The target is acyl carrier protein from Pontibacter.

Target sequence: MADPRTTLYKEVINLVSRLKAIAPHKLSGPKGLWENGMDIVDVVDIILAVEKKFDVVIPDEVPVYSIDDLVNYLQLRRAS

Starting binder sequence: MSPGERRELEEEANESAREFLAVYKRIKRSLREAVAAGASEEEIARIKRDFREGGRDLDRRMAYEFARLNPQ

Modelled complex:
């Protein structure tokens, strides 16, 4: 059984992969979103899609540089 | 790297982060407002294109700054 964080991580990777047409294995490494070739508009697209999929609001003050940043915030919202 | 060089890199990264937040907030607000107003897919694409053109230097700095402060 995959732990909840691993499941969430894969869900976010699959969402970004479909949204931006990036192979999942490129997203699962240590590189940030810009290092994977995304621009600031791409990052906003991803954040808005994540908010819609997970029914959350990511505060503007939460900087999102990587998939891990998104997963960390989503875990925080789910645990509360 | 000398302490002075690290401090200069950290200050430049902080400046880039502040600029990122300002631009990021503007993009999110603009796209959310356009969707709420019923903007077409074509209008959304135009808004995105304009922001991409205006944000090229920031995007380059984000990739550069992130890599230098978080070496792999």
């Amino acid at each position: 059984m995959a732990d909840p964080r691993t499941t969430l991580y894969k869900e976010v990777i699959n969402l970004v992969s479909r949204l931006k047409a990036i192979a999942p294995h490129k997203l699962s490494g240590p590189k940030g979103l810009w290092e994977n070739g995304m621009d600031i508009v791409d990052v906003v697209d991803i954040i808005l899609a994540v908010e819609k999929k997970f029914d959350v609001v990511i505060p503007d003050e939460v900087p999102v540089y990587s998939i891990d940043d998104l997963v960390n915030y989503l875990q925080l919202r789910r645990a509360s | 790297m000398s302490p002075g060089e690290r401090r200069e890199l950290e200050e430049e990264a902080n400046e880039s982060a502040r600029e990122f937040l300002a631009v990021y907030k503007r993009i999110k607000r603009s796209l959310r407002e356009a969707v709420a107003a019923g903007a077409s897919e074509e209008e959304i694409a135009r808004i995105k294109r304009d922001f991409r053109e205006g944000g090229r230097d920031l995007d380059r700095r984000m990739a550069y700054e992130f890599a230098r402060l978080n070496p792999q």

Every structure and outcome here reflects a computed view of the interface, and none is a laboratory measurement.

The first trial makes the replacement Phe66Tyr in the binder's second helix, where the phenylalanine lies against target Gly32, Glu35 and Tyr65. Predicted binding is about the same, so the starting design remains the parent sequence, the best so far on which each trial builds. Of those partners the tyrosine keeps only Tyr65, and its hydroxyl appears to add nothing.

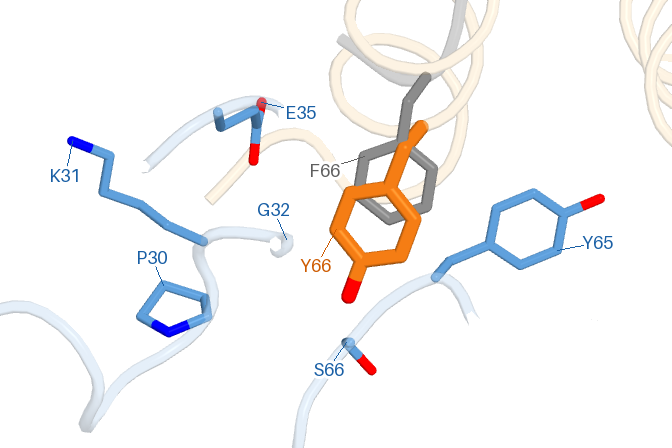
Phe66Tyr, with the old side chain gray, the new one orange, and target residues including Gly32, Glu35 and Tyr65 blue. Only one of the repeated predictions is pictured each time, with dashes for its possible hydrogen bonds; the text follows the consensus of the predictions, so the two can differ.

Trial 2 is Tyr24Met + Lys48Asn + Gln72Lys. Binder Tyr24, on the first helix, touches target Val44, Ile47 and Asp60; Lys48, on the second, meets target Val41 and pairs with Asp45; the terminal Gln72 has no steady partner. The prediction is essentially unchanged. Met24 loses Ile47 and Asn48 loses the salt bridge, while Lys72 reaches target Pro30 and Lys31, so losses and gains may cancel.

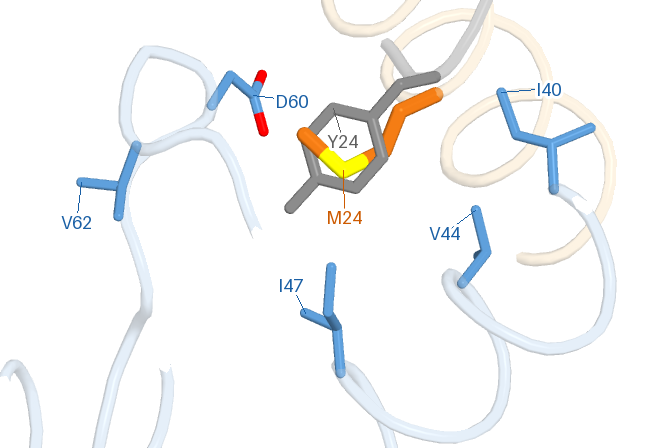
Tyr24Met beside target Val44, Ile47 and Asp60.

Trial 3 combines Arg32Tyr + Asp59Lys + Gln72Tyr. Binder Arg32 touches target Leu48 and pairs with Glu51, while Asp59 sits by target Asp39 and hydrogen-bonds to Trp34 and the Ile40 backbone. The variant comes out behind in the prediction. Neither tyrosine finds a steady partner, and Lys59 bonds instead to the backbone of target Gly37 and Met38. The lost contacts at either 32 or 59 could be responsible.

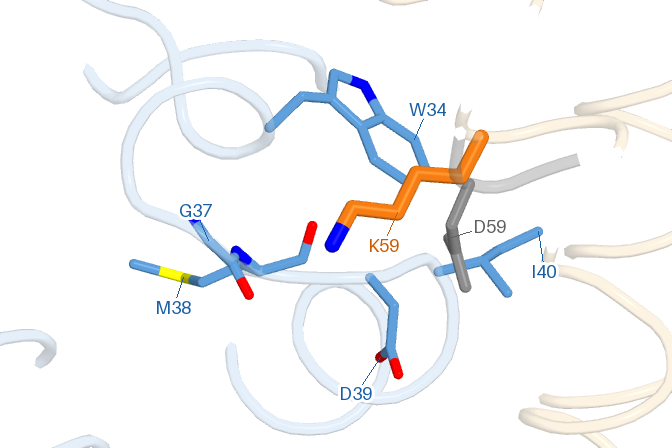
Asp59Lys near target Trp34, Gly37, Met38 and Asp39.

In trial 4, Ala67Ile enlarges a second-helix residue that just grazes target Glu35. The predicted effect is neutral. Isoleucine only brushes target Trp34, Glu35 and Tyr65, probably lying too far out to bury much surface.

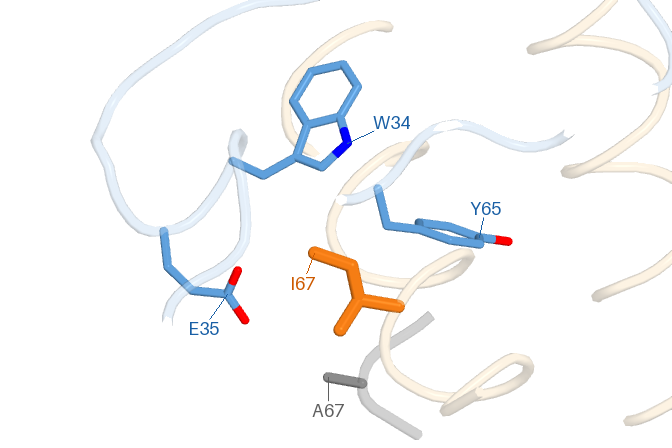
Ala67Ile near target Trp34, Glu35 and Tyr65, with the old binder laid onto the new pose.

Trial 5, Asp59Tyr, changes only the aspartate that bonds to target Trp34 and Ile40. It comes out level in the prediction. The ring gives up those bonds but lies against target Trp34, Asp39, Ile40 and Val43 and bonds to the Val64 backbone, apparently an even exchange.

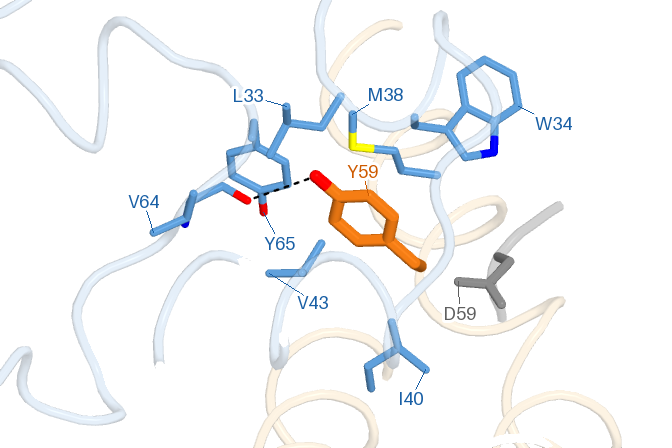
Asp59Tyr among target Trp34, Ile40, Val43 and Val64.

Trial 6 is Ala17Ile + Lys28Tyr + Asp59Thr. Besides that same aspartate, it changes Ala17, which skims target Tyr65, and Lys28, which touches target Val44, bonds to the Ile58 backbone and pairs with Asp60. Predicted binding is weaker. Ile17 meets Tyr65, Tyr28 lies along target Val44 and Leu48 and bonds to Glu51, and Thr59 loses the Trp34 hydrogen bond. Removing a positive charge from this acidic neighbourhood may be part of the cost.

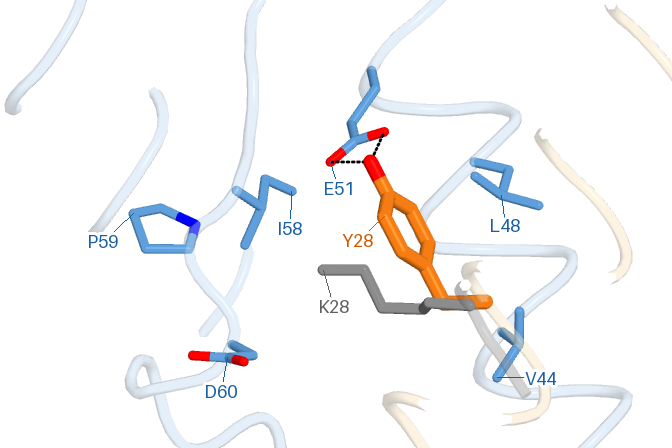
Lys28Tyr near target Val44, Leu48, Glu51 and Asp60.

Trial 7 brings together Phe20Ile + Lys48Met + Asp59Glu. Binder Phe20 rests on target Trp34, Ile40 and Pro63, while Lys48 and Asp59 make their polar links to target Asp45 and Trp34. This variant is expected to be a weaker binder. It cannot be placed reliably on the target, so no contacts are available to explain why.

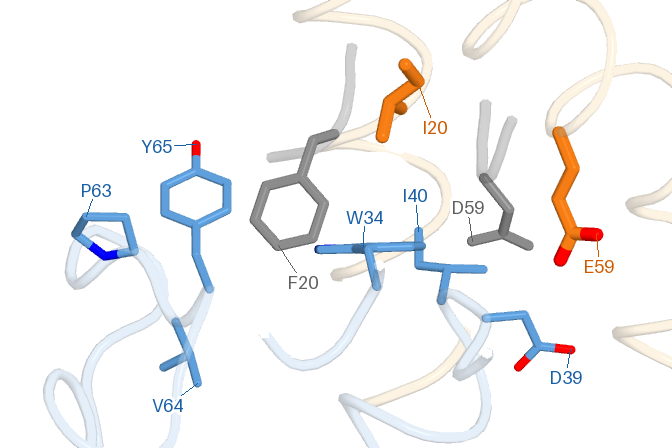
Asp59Glu and Phe20Ile with target Trp34, Asp39, Ile40 and Pro63.

Trial 8, Tyr24Arg, replaces the ring lying on target Val44, Ile47 and Asp60. Predicted binding is stronger, and this becomes the parent sequence. The arginine runs past target Ile40 and Ile47 and hydrogen-bonds to the backbone of Pro59, Asp60 and Val62. It likely suits the site because its aliphatic stem covers hydrophobic surface while its guanidinium satisfies the carbonyls of an acidic loop.

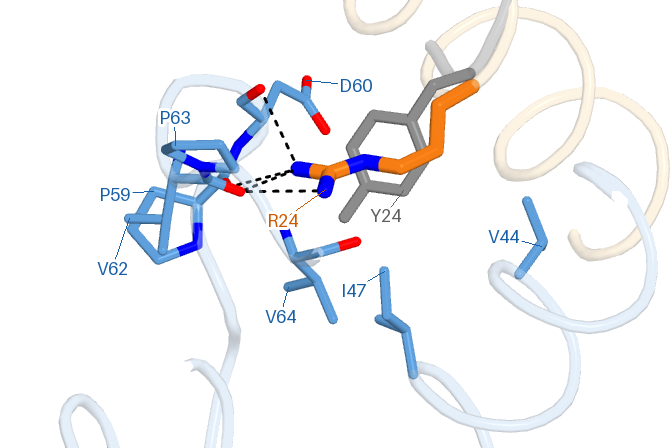
Tyr24Arg beside target Ile47, Pro59, Asp60 and Val62.

With Arg24 in place, trial 9 makes Lys48Tyr at the lysine that touches target Val41 and pairs with Asp45. The prediction hardly moves, and the lysine stays. Tyrosine keeps Val41 and hydrogen-bonds to Asp45, suggesting that this salt bridge is dispensable.

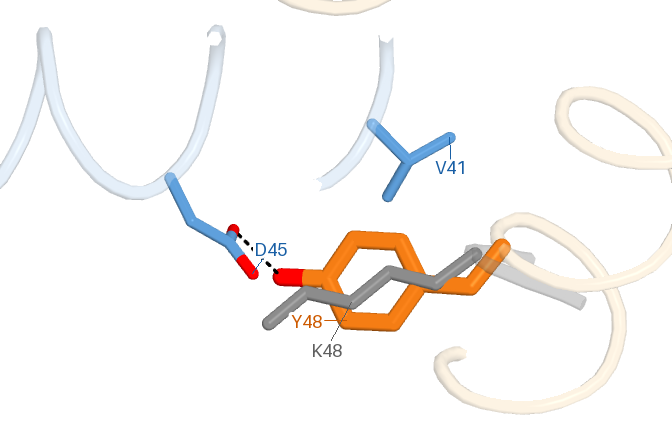
Lys48Tyr with target Val41 and Asp45.

Ala13Ser, in trial 10, alters a first-helix position with no steady target contact. Predicted binding holds level. The serine finds no partner either, as fits a site outside the interface.

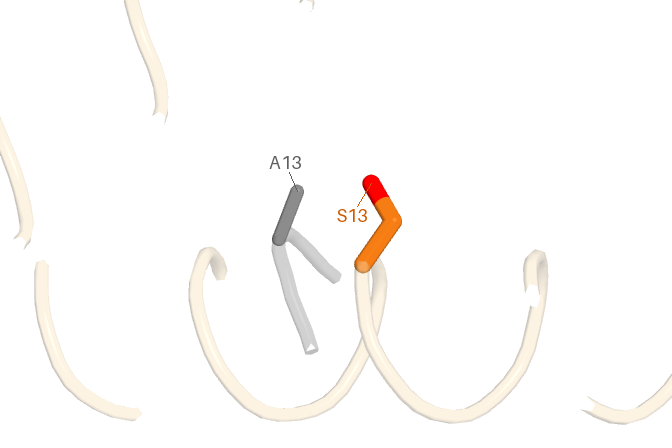
Ala13Ser, with no target residue close enough to draw.

Trial 11 tests Phe66Met at the ring against target Gly32, Glu35 and Tyr65. There is no appreciable predicted effect. Methionine retains only Tyr65, as tyrosine does here, so the other contacts seem to matter little.

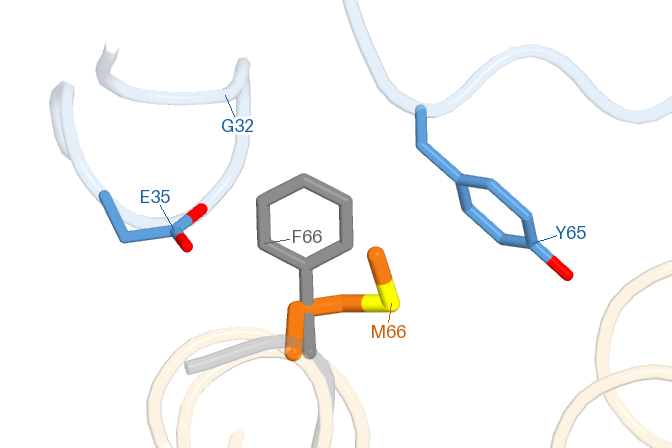
Phe66Met near target Gly32, Glu35 and Tyr65.

Trial 12 is Lys25Ile + Lys28Phe + Lys48Ala. Binder Lys25 touches target Asp60, and Lys48 pairs with target Asp45. In this parent sequence, Lys28 crosses target Val44 and Leu48, pairs with Glu51 and bonds to the Ile58 backbone. The predicted effect is strongly negative. No dependable bound arrangement emerges, although stripping lysines from a face opposite so many carboxylates is a plausible cause.

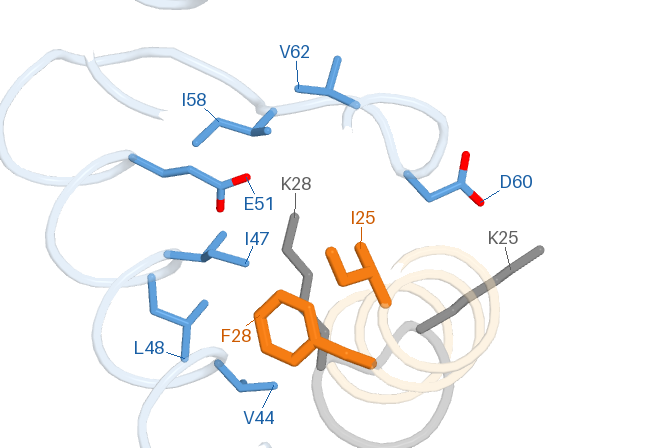
Lys28Phe and Lys25Ile with target Val44, Leu48, Glu51 and Asp60.

Trial 13 makes Phe20Trp + Arg24Asp + Phe66Leu. Binder Phe20 now touches target Trp34, Ile40, Pro63 and Tyr65, Arg24 holds the target loop, and Phe66 lies by target Gly32, Glu35 and Tyr65. The result is expected to be a weaker binder. Trp20 still packs well and Leu66 shifts to Trp34, but Asp24 scarcely reaches the target. A carboxylate cannot donate arginine's hydrogen bonds, which probably contributes.

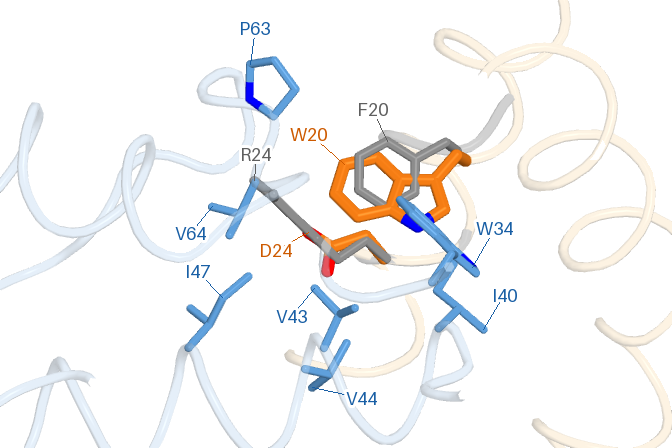
Phe20Trp and Arg24Asp among target Trp34, Ile40, Val43 and Ile47.

In trial 14, Arg24Met + Lys28Tyr + Asp59His changes the binder's links to the target's loop backbone, Glu51 and Trp34, respectively. The combination falls behind in the prediction. Met24 keeps target Ile40 and Ile47 without bonding to the loop, Tyr28 trades the salt bridge for a hydrogen bond, and His59 merely rests on Trp34. Packing alone seems not to make up for the lost polar contacts.

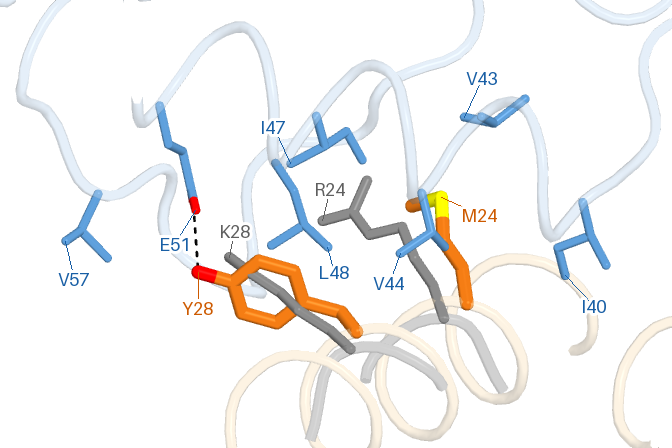
Arg24Met and Lys28Tyr along target Ile40, Ile47, Leu48 and Glu51.

Trial 15 is Arg24Phe + Leu31Val + Asp59Val. Binder Arg24 and Asp59 make the hydrogen bonds already described, while Leu31 only skims target Val44, Asp45 and Leu48. Predicted binding is weaker. Phe24 covers target Ile40, Val44 and Ile47, Val31 stays marginal, and Val59 loses steady contact. Again the missing hydrogen bonds are a likely reason, though no replacement is isolated.

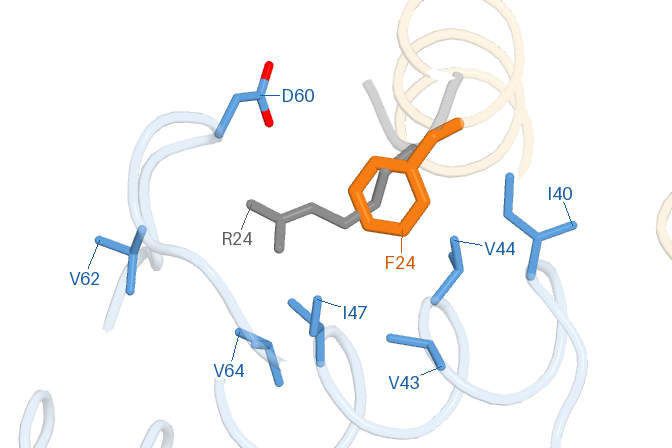
Arg24Phe near target Ile40, Val44, Ile47 and Asp60.

Trial 16, Phe51Leu, trims a second-helix residue in glancing contact with target Val41. The variant ties with the parent sequence in the prediction. Leucine is just as peripheral, so the interface probably asks little of this position.

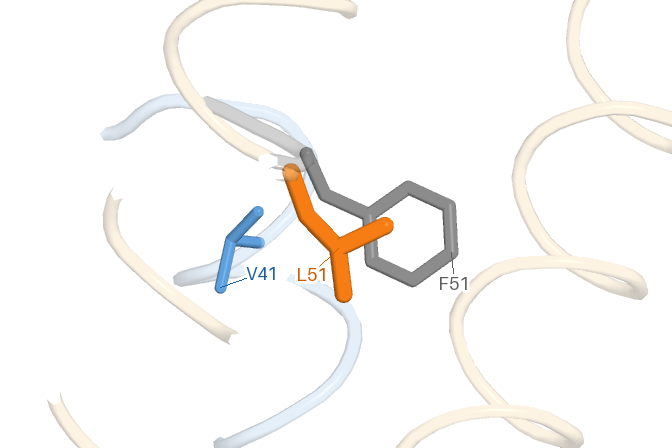
Phe51Leu beside target Val41.

Trial 17 combines Asn14Ala + Arg32Leu + Glu65Tyr. Of these binder residues only Arg32 has steady partners, target Leu48 and Glu51. The variant comes out far ahead in the prediction, and all three replacements enter the parent sequence. Leu32 keeps Leu48 without the salt bridge, and neither Ala14 nor the binder's new Tyr65 steadily touches the target. Elsewhere, binder Val23 regains target Ile40, and binder Ala63 and Phe66 settle onto target Trp34. The helices may seat better, but the contacts do not clearly explain so large a gain or say which replacement earns it.

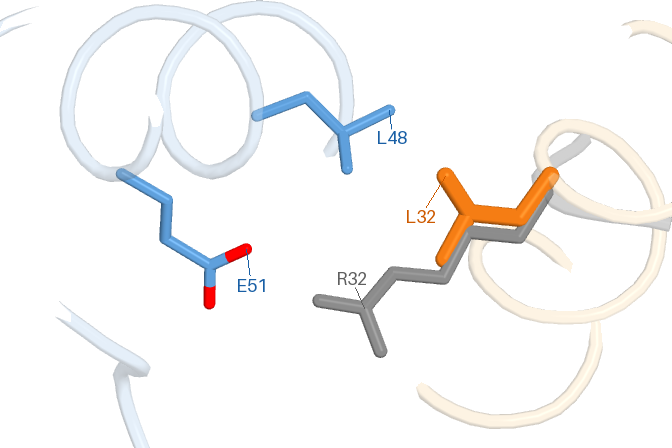
Arg32Leu with target Leu48 and Glu51.

Trial 18, Lys28Asn, shortens the residue that crosses target Val44 and Leu48 to pair with Glu51. Predicted binding is far weaker. Asparagine hardly reaches Leu48, and binder Leu32 loses that contact too. This single replacement suggests that the site needs lysine's reach and charge, which also fits the results with long but neutral rings here.

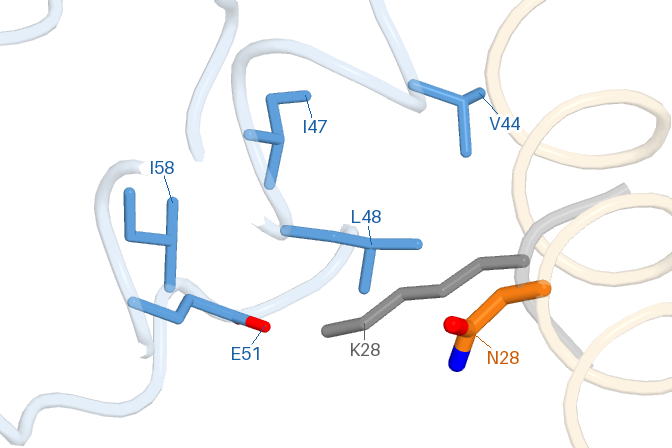
Lys28Asn near target Val44, Leu48 and Glu51.

Trial 19 is Phe20Arg + Ile27Phe + Phe66Leu. Binder Phe20 touches target Trp34, Ile40 and Tyr65; Ile27 touches target Ile40 and Val44; Phe66 touches target Gly32, Trp34 and Tyr65. This is expected to be a much weaker binder. Arg20 stays on Trp34 and Ile40, Phe27 moves to target Val41 and Val44, and Leu66 disengages. A charge in the hydrophobic patch may be costly, though the other replacements could share the blame.

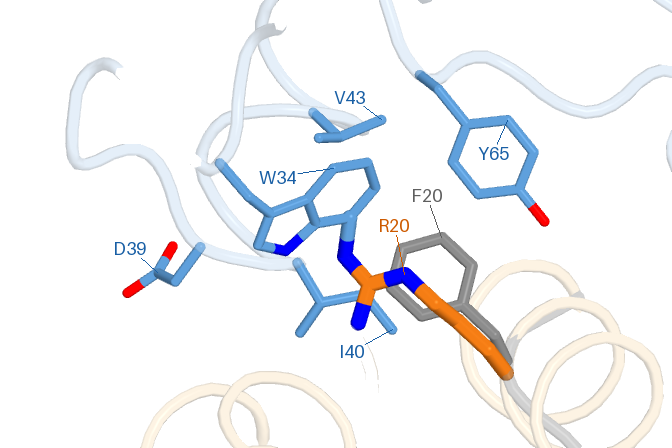
Phe20Arg among target Trp34, Asp39, Ile40 and Tyr65.

The best design overall is that of trial 17, carrying Asn14Ala + Tyr24Arg + Arg32Leu + Glu65Tyr. Its interface is confidently modelled, and its predicted binding is far stronger than that of the start.

Final binder sequence: MSPGERRELEEEAAESAREFLAVRKRIKRSLLEAVAAGASEEEIARIKRDFREGGRDLDRRMAYYFARLNPQ

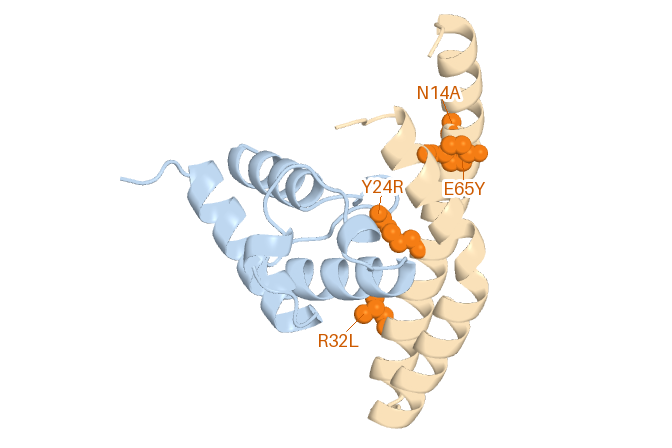
The final complex, with the target pale blue, the binder pale orange and the side chains that differ from the start as orange spheres.

Against this target, the predictions favor a hydrophobic centre bordered by long, positively charged side chains. The clearest preferences are for arginine at binder position 24, bonding to the backbone of the target loop from Pro59 to Val62, and lysine at 28, reaching across target Val44 and Leu48 to Glu51. Binder Phe20, Val23, Ile27, Met62, Ala63 and Phe66 cover the patch formed by target Trp34, Ile40, Val44 and Tyr65. Leucine at 32 extends that cover to target Leu48, though its support comes only in company with binder Ala14 and Tyr65.

Binder position 59 accepts aspartate or tyrosine, both of which pack on target Trp34 and Ile40 and bond to backbone; the other residues tried there appear only in combinations that fall behind. Binder Arg52 pairs with target Asp39 and Asp42 but is never varied, while positions 13, 48, 51, 66 and 67 tolerate the single replacements tried. The predictions argue against giving up the long basic residues at 24 and 28 and, less directly, against putting a charge at 20.